# Fitting a minibinder to the helical face of a hemerythrin-like protein

The surface covered here is a stretch of helices on a hemerythrin-like metal-binding protein from Desulfocurvibacter africanus, where exposed isoleucines and leucines lie among polar and charged side chains. A 94-residue minibinder rests its second and third helices against it.

Target sequence: MGKITWCSDFCVGVAEIDAQHERLVSMVNELFRAYMLGREKDVLSDIITGLSDYTAYHFSTEERLMDEHAYPATAEHRLEHREFIDRSIDFLLAYTSSNQEQNLAPVVLDYLEDWLLKHIRGTDVELGEFLRDKGVQ

Starting binder: MSEEERVRLIIRRLIEQLERAIEMVDRGDEAGLAKAHARARRQIRRIIKNFPKEARAAVYVKKNMIDAKYADGDKALEKRKLREAIEIARGLLQ

Modelled complex:
């Protein structure tokens, strides 16, 4: 059903990061469930703003760890973070249109599923391997 | 309280937190800076959710706060972005 089922395959092996990833996935699933029930307009603003705020918090956690341990691919990783943040602003601007009749939820869901899974299961796995080699738990 | 009075109060609170953020940058107070940002974000969420006429400007305030966070230790740039956010918010009160 297009929702993200959290499982151990999403874990990168760093407890703080894994907990935050699980929270992000739960927020995506909340929007998806509302969409499947036809109630996405009740929650869309809260979810988009909440995801924007929580991903900024989550990215700050990863960037702190990258800086503390001199992660070699920090610049590339931060670029992916900035790309997501810029897109989240685009979604919020689209939401603020007073004449928006189009359902924004499927566009947001498609983006979040593609981006979060690519980032969590790819770029963050590489970070997680590096951090575990440094002794980060 | 009228809807207009409510949103103006929220905007004034937003401005207060952005001004406090600038003070925290000047003091080097990272915890105080984080608190000011969190309180400002709360007001922004209220505006975006409940006040359609003001919502778009609130998103630009949020964008400037993000740009300030990504100033990477350049305190002059950080404060400039926060001042721009304040300017946007003050425009809503005119």
């Amino acid at each position: 059903m297009g929702k993200i089922t959290w499982c151990s395959d999403f874990c990168v092996g760093v407890a703080e990061i894994d907990a935050q990833h699980e929270r992000l996935v739960s927020m995506v699933n909340e929007l998806f469930r509302a969409y499947m029930l036809g109630r996405e307009k009740d929650v869309l603003s809260d979810i988009i703003t909440g995801l924007s705020d929580y991903t900024a918090y989550h990215f700050s956690t990863e960037e702190r760890l990258m800086d503390e341990h001199a992660y070699p691919a920090t610049a590339e990783h931060r670029l992916e973070h900035r790309e997501f943040i810029d897109r989240s602003i685009d979604f919020l601007l689209a939401y603020t249109s007073s004449n928006q009749e189009q359902n924004l939820a499927p566009v947001v869901l498609d983006y979040l599923e593609d981006w979060l899974l690519k980032h969590i299961r790819g770029t963050d796995v590489e970070l997680g391997e590096f951090l575990r080699d440094k002794g980060v738990q | 309280m009228s809807e207009e009075e409510r949103v103006r109060l929220i905007i004034r609170r937003l401005i207060e937190q952005l001004e406090r953020a600038i003070e925290m940058v000047d003091r080097g107070d990272e915890a105080g800076l984080a608190k000011a940002h969190a309180r400002a974000r709360r007001q922004i969420r209220r505006i975006i959710k409940n006040f359609p006429k003001e919502a778009r400007a609130a998103v630009y305030v949020k964008k400037n706060m993000i740009d300030a966070k990504y100033a990477d230790g350049d305190k002059a740039l950080e404060k400039r972005k926060l001042r721009e956010a304040i300017e946007i918010a003050r425009g809503l009160l005119q």

All structures and effects on binding come from computer predictions, with nothing measured at the bench. Each design adds substitutions to the incumbent, the best design so far, and is compared with it.

## The middle of the interface

What does I66V do on binder helix 3? It is expected to reduce affinity sharply. Isoleucine lies against target I85 and I89, whereas with valine the binder has no reliable placement. Losing a methyl group may loosen the packing, though that hardly explains so large an effect.

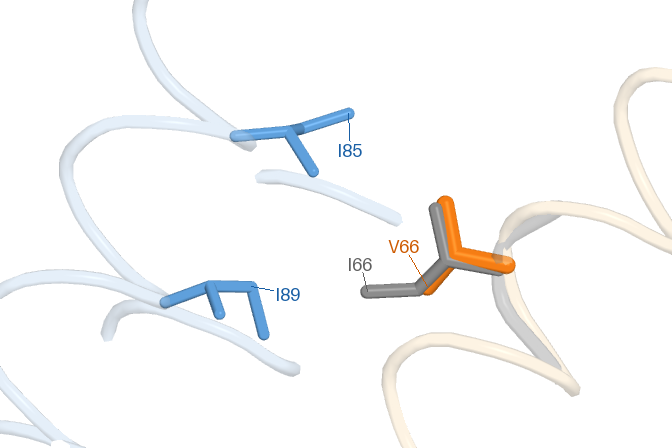
I66V overlaid on the incumbent's pose, with the old side chain gray, the new one orange, and target I85 and I89 blue. Here and below, any dashes link polar atoms that lie close in one sampled model; the description keeps to bonds found in a majority of the models.

How does R45H fare on helix 2? A large drop in affinity is predicted. Arginine touches target T49 and forms a salt bridge with target D53, while the histidine design cannot be docked with confidence. A short, rigid, polar ring may fit this spot poorly.

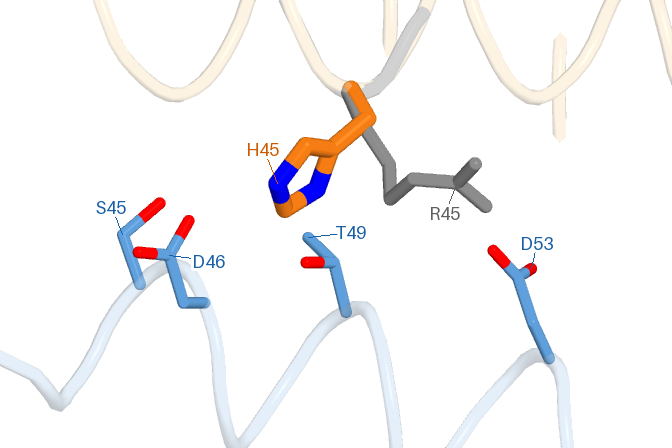
R45H overlaid on the incumbent's pose, near target D46, T49 and D53.

What about K62H on helix 3? This is expected to reduce affinity greatly. Lysine pairs with target D53 and lays its carbon chain along target I89 and L92. Histidine leaves the binding mode uncertain, perhaps because it covers those nonpolar residues less well.

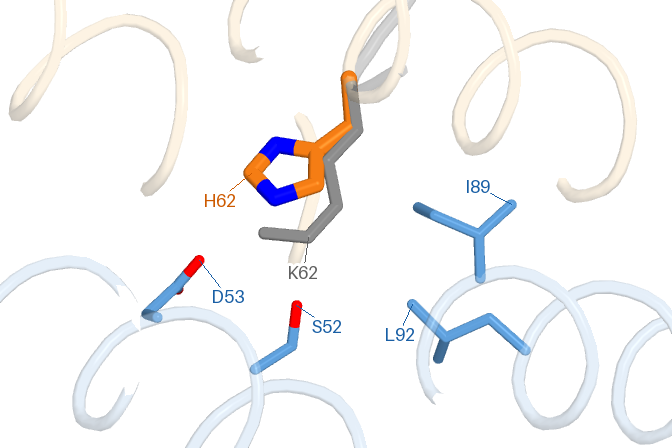
K62H overlaid on the incumbent's pose, beside target D53, I89 and L92.

## The two ends of helix 3

What follows from E3A/R56A? The pair is expected to enhance affinity, and this design becomes the incumbent. Position 3, on helix 1, has no stable target contact before or after. Binder R56 rests on target L93, whereas alanine only grazes target L93 and T96. Removing a bulky charge beside a leucine may help, but neither substitution is tested alone.

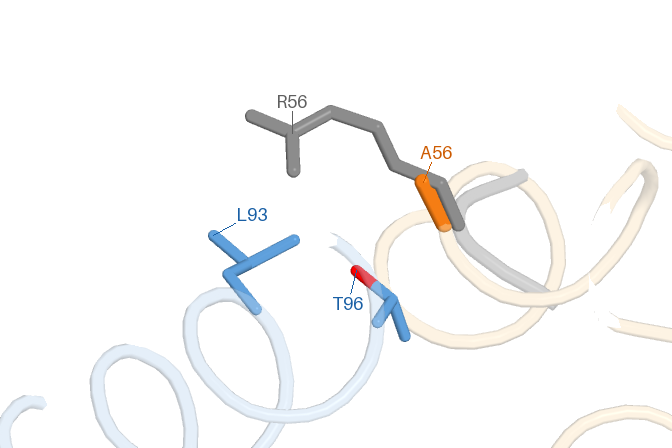
R56A beside target L93 and T96.

How does Y60E change things on helix 3? Predicted affinity falls. Tyrosine covers target L93, which glutamate scarcely reaches, and a carboxylate is probably a poorer neighbor for leucine than an aromatic ring.

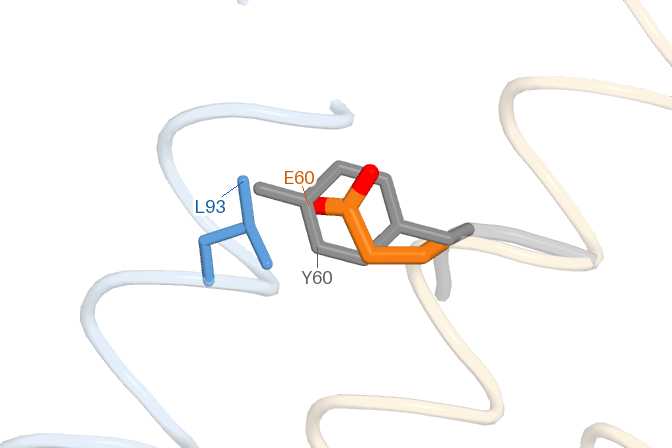
Y60E next to target L93.

And Y60E/D72E, which also alters the loop after helix 3? This too is expected to reduce affinity. Position 60 loses its hold on target L93, and binder Y70 stops pressing against target E63. Binder D72 has no consistent contact in the incumbent, and its longer replacement merely brushes target R78, apparently too little to compensate.

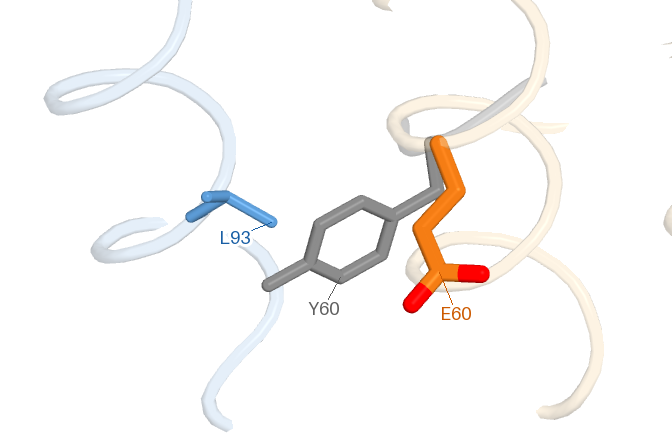
Y60E, from the Y60E/D72E design, with target L93.

What happens with Y70K, at the end of helix 3? Modelled affinity drops steeply. Tyrosine hydrogen-bonds to target E63 and nestles against target E63, R82 and I85; with lysine, no dependable pose emerges. Lysine could in principle pair with the glutamate, but it lacks the broad ring and may be repelled by the target's nearby arginines.

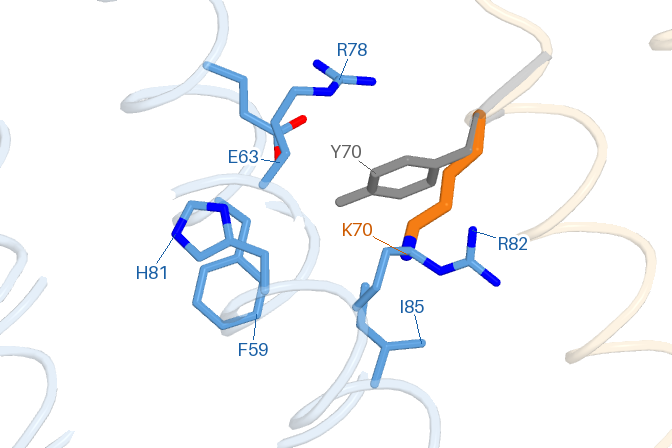
Y70K overlaid on the incumbent's pose, among target E63, R78, R82 and I85.

## Where helices 2 and 3 share the surface

What is the effect of I48Q on helix 2? It is expected to reduce affinity substantially. Isoleucine sits against target T49 and Y95, while glutamine only skims target S45, T49 and L92. Binder R41 also loses its packing on target D53, and binder K49 its salt bridge to target D46, suggesting that this nonpolar side chain seats the whole helix.

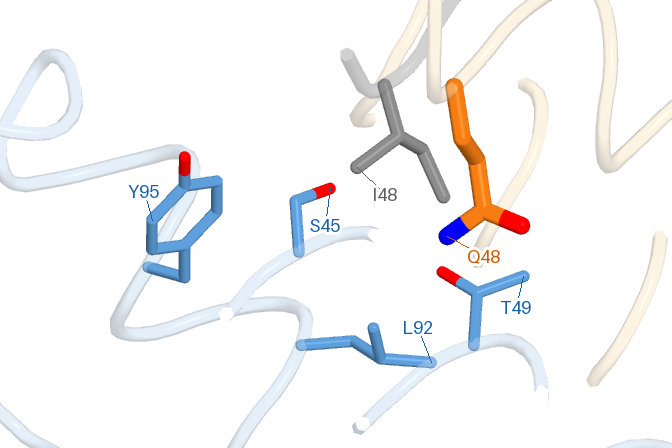
I48Q with target S45, T49, L92 and Y95.

How does K62Y fare on helix 3? It is expected to enhance affinity greatly, and it joins the incumbent. Tyrosine keeps the contacts with target I89 and L92 but gives up the salt bridge to target D53. Binder R45 also loses its bridge to that aspartate and gains a hydrogen bond to target T49, while binder R41 shifts onto target A56. A large ring on the nonpolar patch seems to be worth more than those charge pairs.

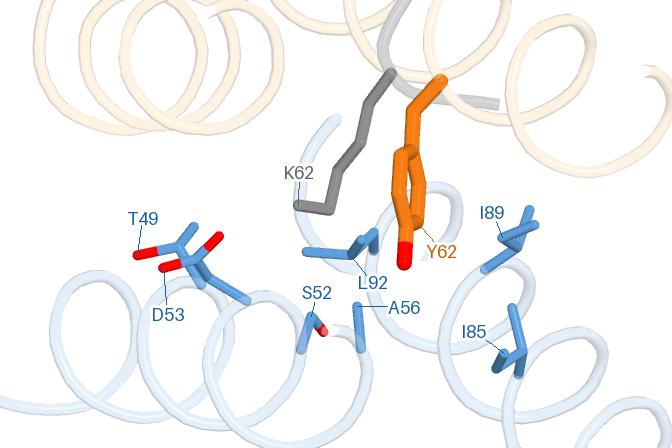
K62Y among target D53, I85, I89 and L92.

What does R45M do on helix 2? Predicted affinity rises, making this the new incumbent. By now the arginine has a salt bridge to target D46 and a hydrogen bond to target T49. Methionine trades these for packing against target T49, S52 and L92. Binder I48 also reaches that leucine, and binder R41 hydrogen-bonds to the backbone of target D53. A flexible nonpolar chain may settle where histidine could not, although histidine was tried in a different background.

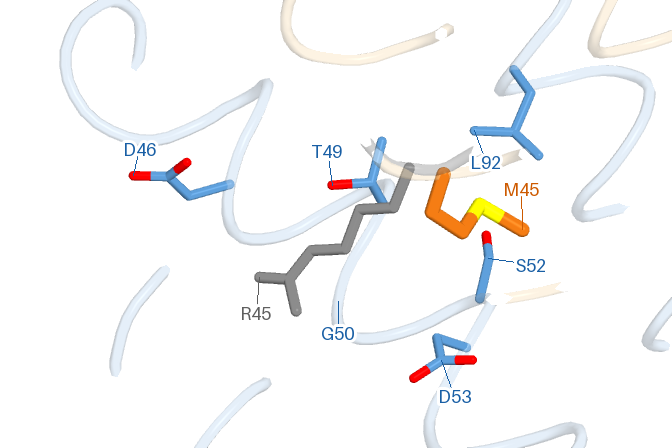
R45M near target D46, T49, S52 and L92.

## Along the face of helix 3

What comes of V59L/Y70F? Together they are expected to reduce affinity. Leucine touches target L92 and L93 just as valine does. Phenylalanine stays against target R78 and R82 but loses the hydrogen bond to target E63 and the contact with target I85, and helix 2 sheds some contacts too. The missing hydroxyl is a plausible cause, though the larger leucine may share the blame.

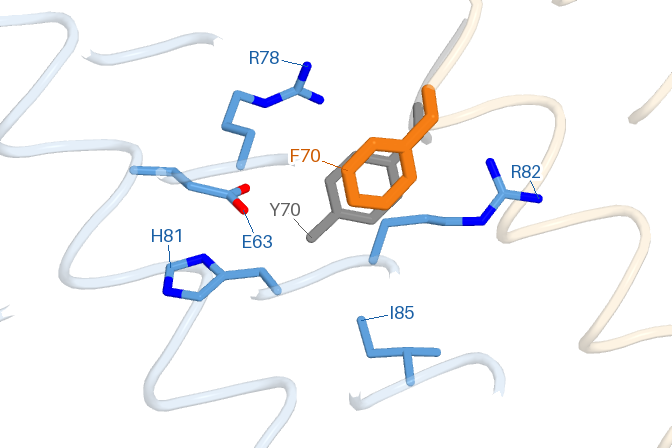
Y70F with target E63, R78, R82 and I85.

How about A56H/I66V? Expected affinity is essentially unchanged, so the incumbent stays. Histidine lies against target L93 and T96, which alanine hardly reaches, and hydrogen-bonds to the threonine. Valine retains isoleucine's contacts with target R82, I85 and I89. Since I66V alone is so costly in the starting design, either histidine compensates or the improved interface is more forgiving.

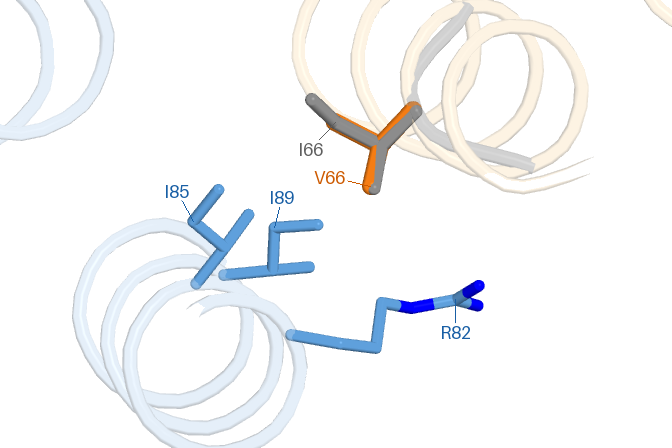
I66V beside target R82, I85 and I89.

What does Y62N/K63P do? A severe loss of affinity is predicted. In the incumbent, Y62 spans target I85, I89 and L92, and K63 leans on target I89; the new design has no convincing pose. Asparagine removes the ring and proline tends to break helices, so either could be responsible.

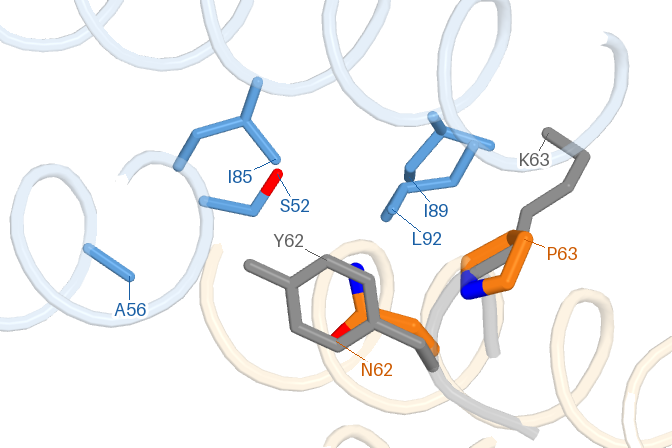
Y62N/K63P overlaid on the incumbent's pose, facing target I85, I89 and L92.

And K63R on its own? It is expected to leave affinity about the same and is not kept. Arginine rests on target I89 as lysine does, probably because both offer a long carbon stem beneath a positive tip.

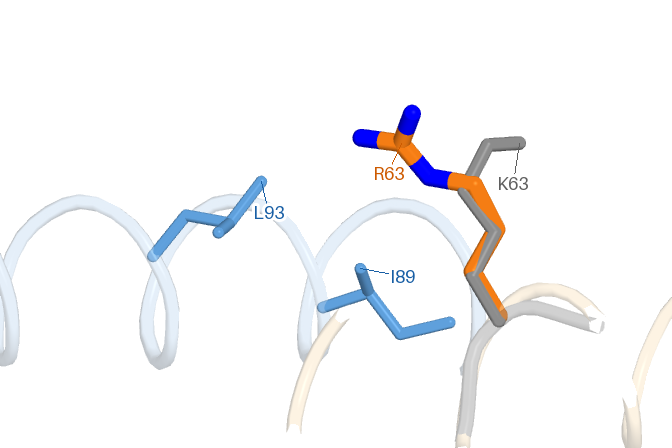
K63R next to target I89 and L93.

Where does A55T/V59W lead? The pair is expected to reduce affinity markedly. Threonine keeps alanine's contact with target T96, tryptophan adds target I89 to valine's partners, and binder K63 gains a salt bridge to target D90. However, binder M45 and I48 both come away from target L92, binder R41 loses its backbone hydrogen bond, and binder D67 approaches the like-charged target D86. The added bulk may prop helix 2 away from the surface.

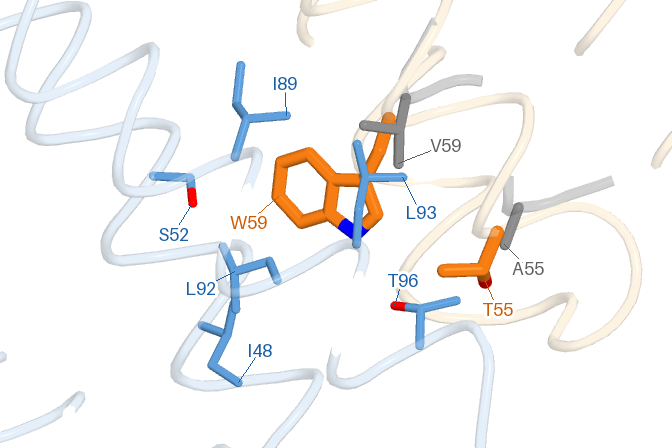
A55T/V59W with target I89, L92, L93 and T96.

What about I66M? Predicted affinity hardly moves, and the incumbent stands. Of isoleucine's partners, target R82, I85 and I89, methionine keeps only I85. Binder M45 and Y70 each lose some packing as well, so the contacts do not explain the tolerance.

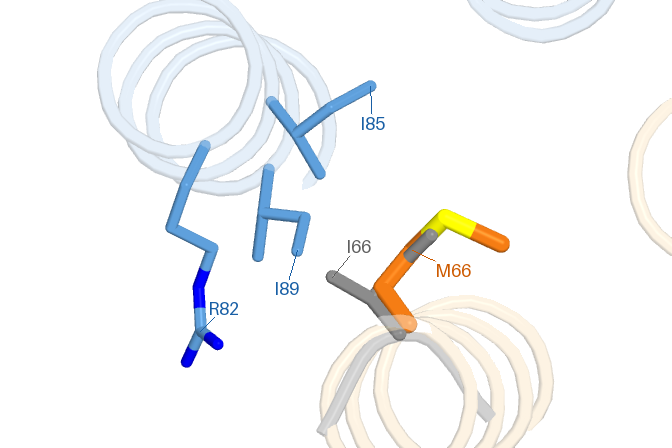
I66M beside target R82, I85 and I89.

How does K69M fare? Little change in affinity is expected, and lysine is retained. It forms a salt bridge with target E63 and hydrogen bonds with target S60 and R78, the latter through backbone, while methionine just brushes that arginine. These polar links may add little net benefit, since water competes for the same groups.

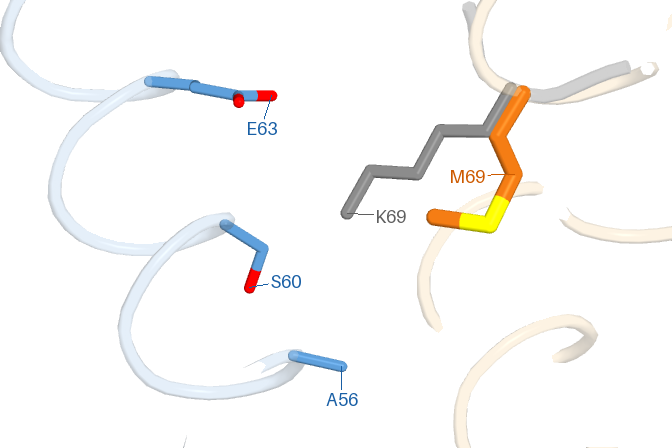
K69M near target A56, S60 and E63.

## The interface as a whole

The best design carries E3A/R45M/R56A/K62Y and is expected to have far higher affinity than the starting binder, with a confidently predicted interface.

Final binder: MSAEERVRLIIRRLIEQLERAIEMVDRGDEAGLAKAHARARRQIMRIIKNFPKEAAAAVYVYKNMIDAKYADGDKALEKRKLREAIEIARGLLQ

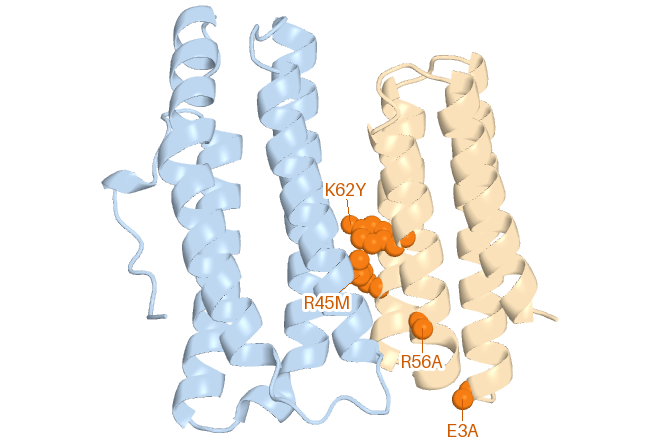
The final complex, with the target pale blue, the binder pale orange and the side chains that differ from the start as orange spheres.

The predictions favor a binder that covers the nonpolar strip formed by target I85, I89, L92 and L93. On the binder, that means tyrosine at 62, flexible methionine at 45, nonpolar isoleucine at 48 and an aromatic ring at 60. At one end of the site, they favor tyrosine at binder position 70, offering a ring to target R78 and R82 and a hydroxyl to target E63. At the other, compact residues at binder positions 55 and 59 look preferable, though that evidence comes only from paired substitutions.

There is more freedom at binder position 63, which accepts either long basic residue, and at 66 and 69, which accept methionine in the final background. The predictions argue against histidine at 45 or 62, polar or charged replacements at 48, 60 and 70, and probably proline within helix 3. An extra contact or salt bridge is not enough by itself: the favored designs keep both helices seated on the target's nonpolar surface.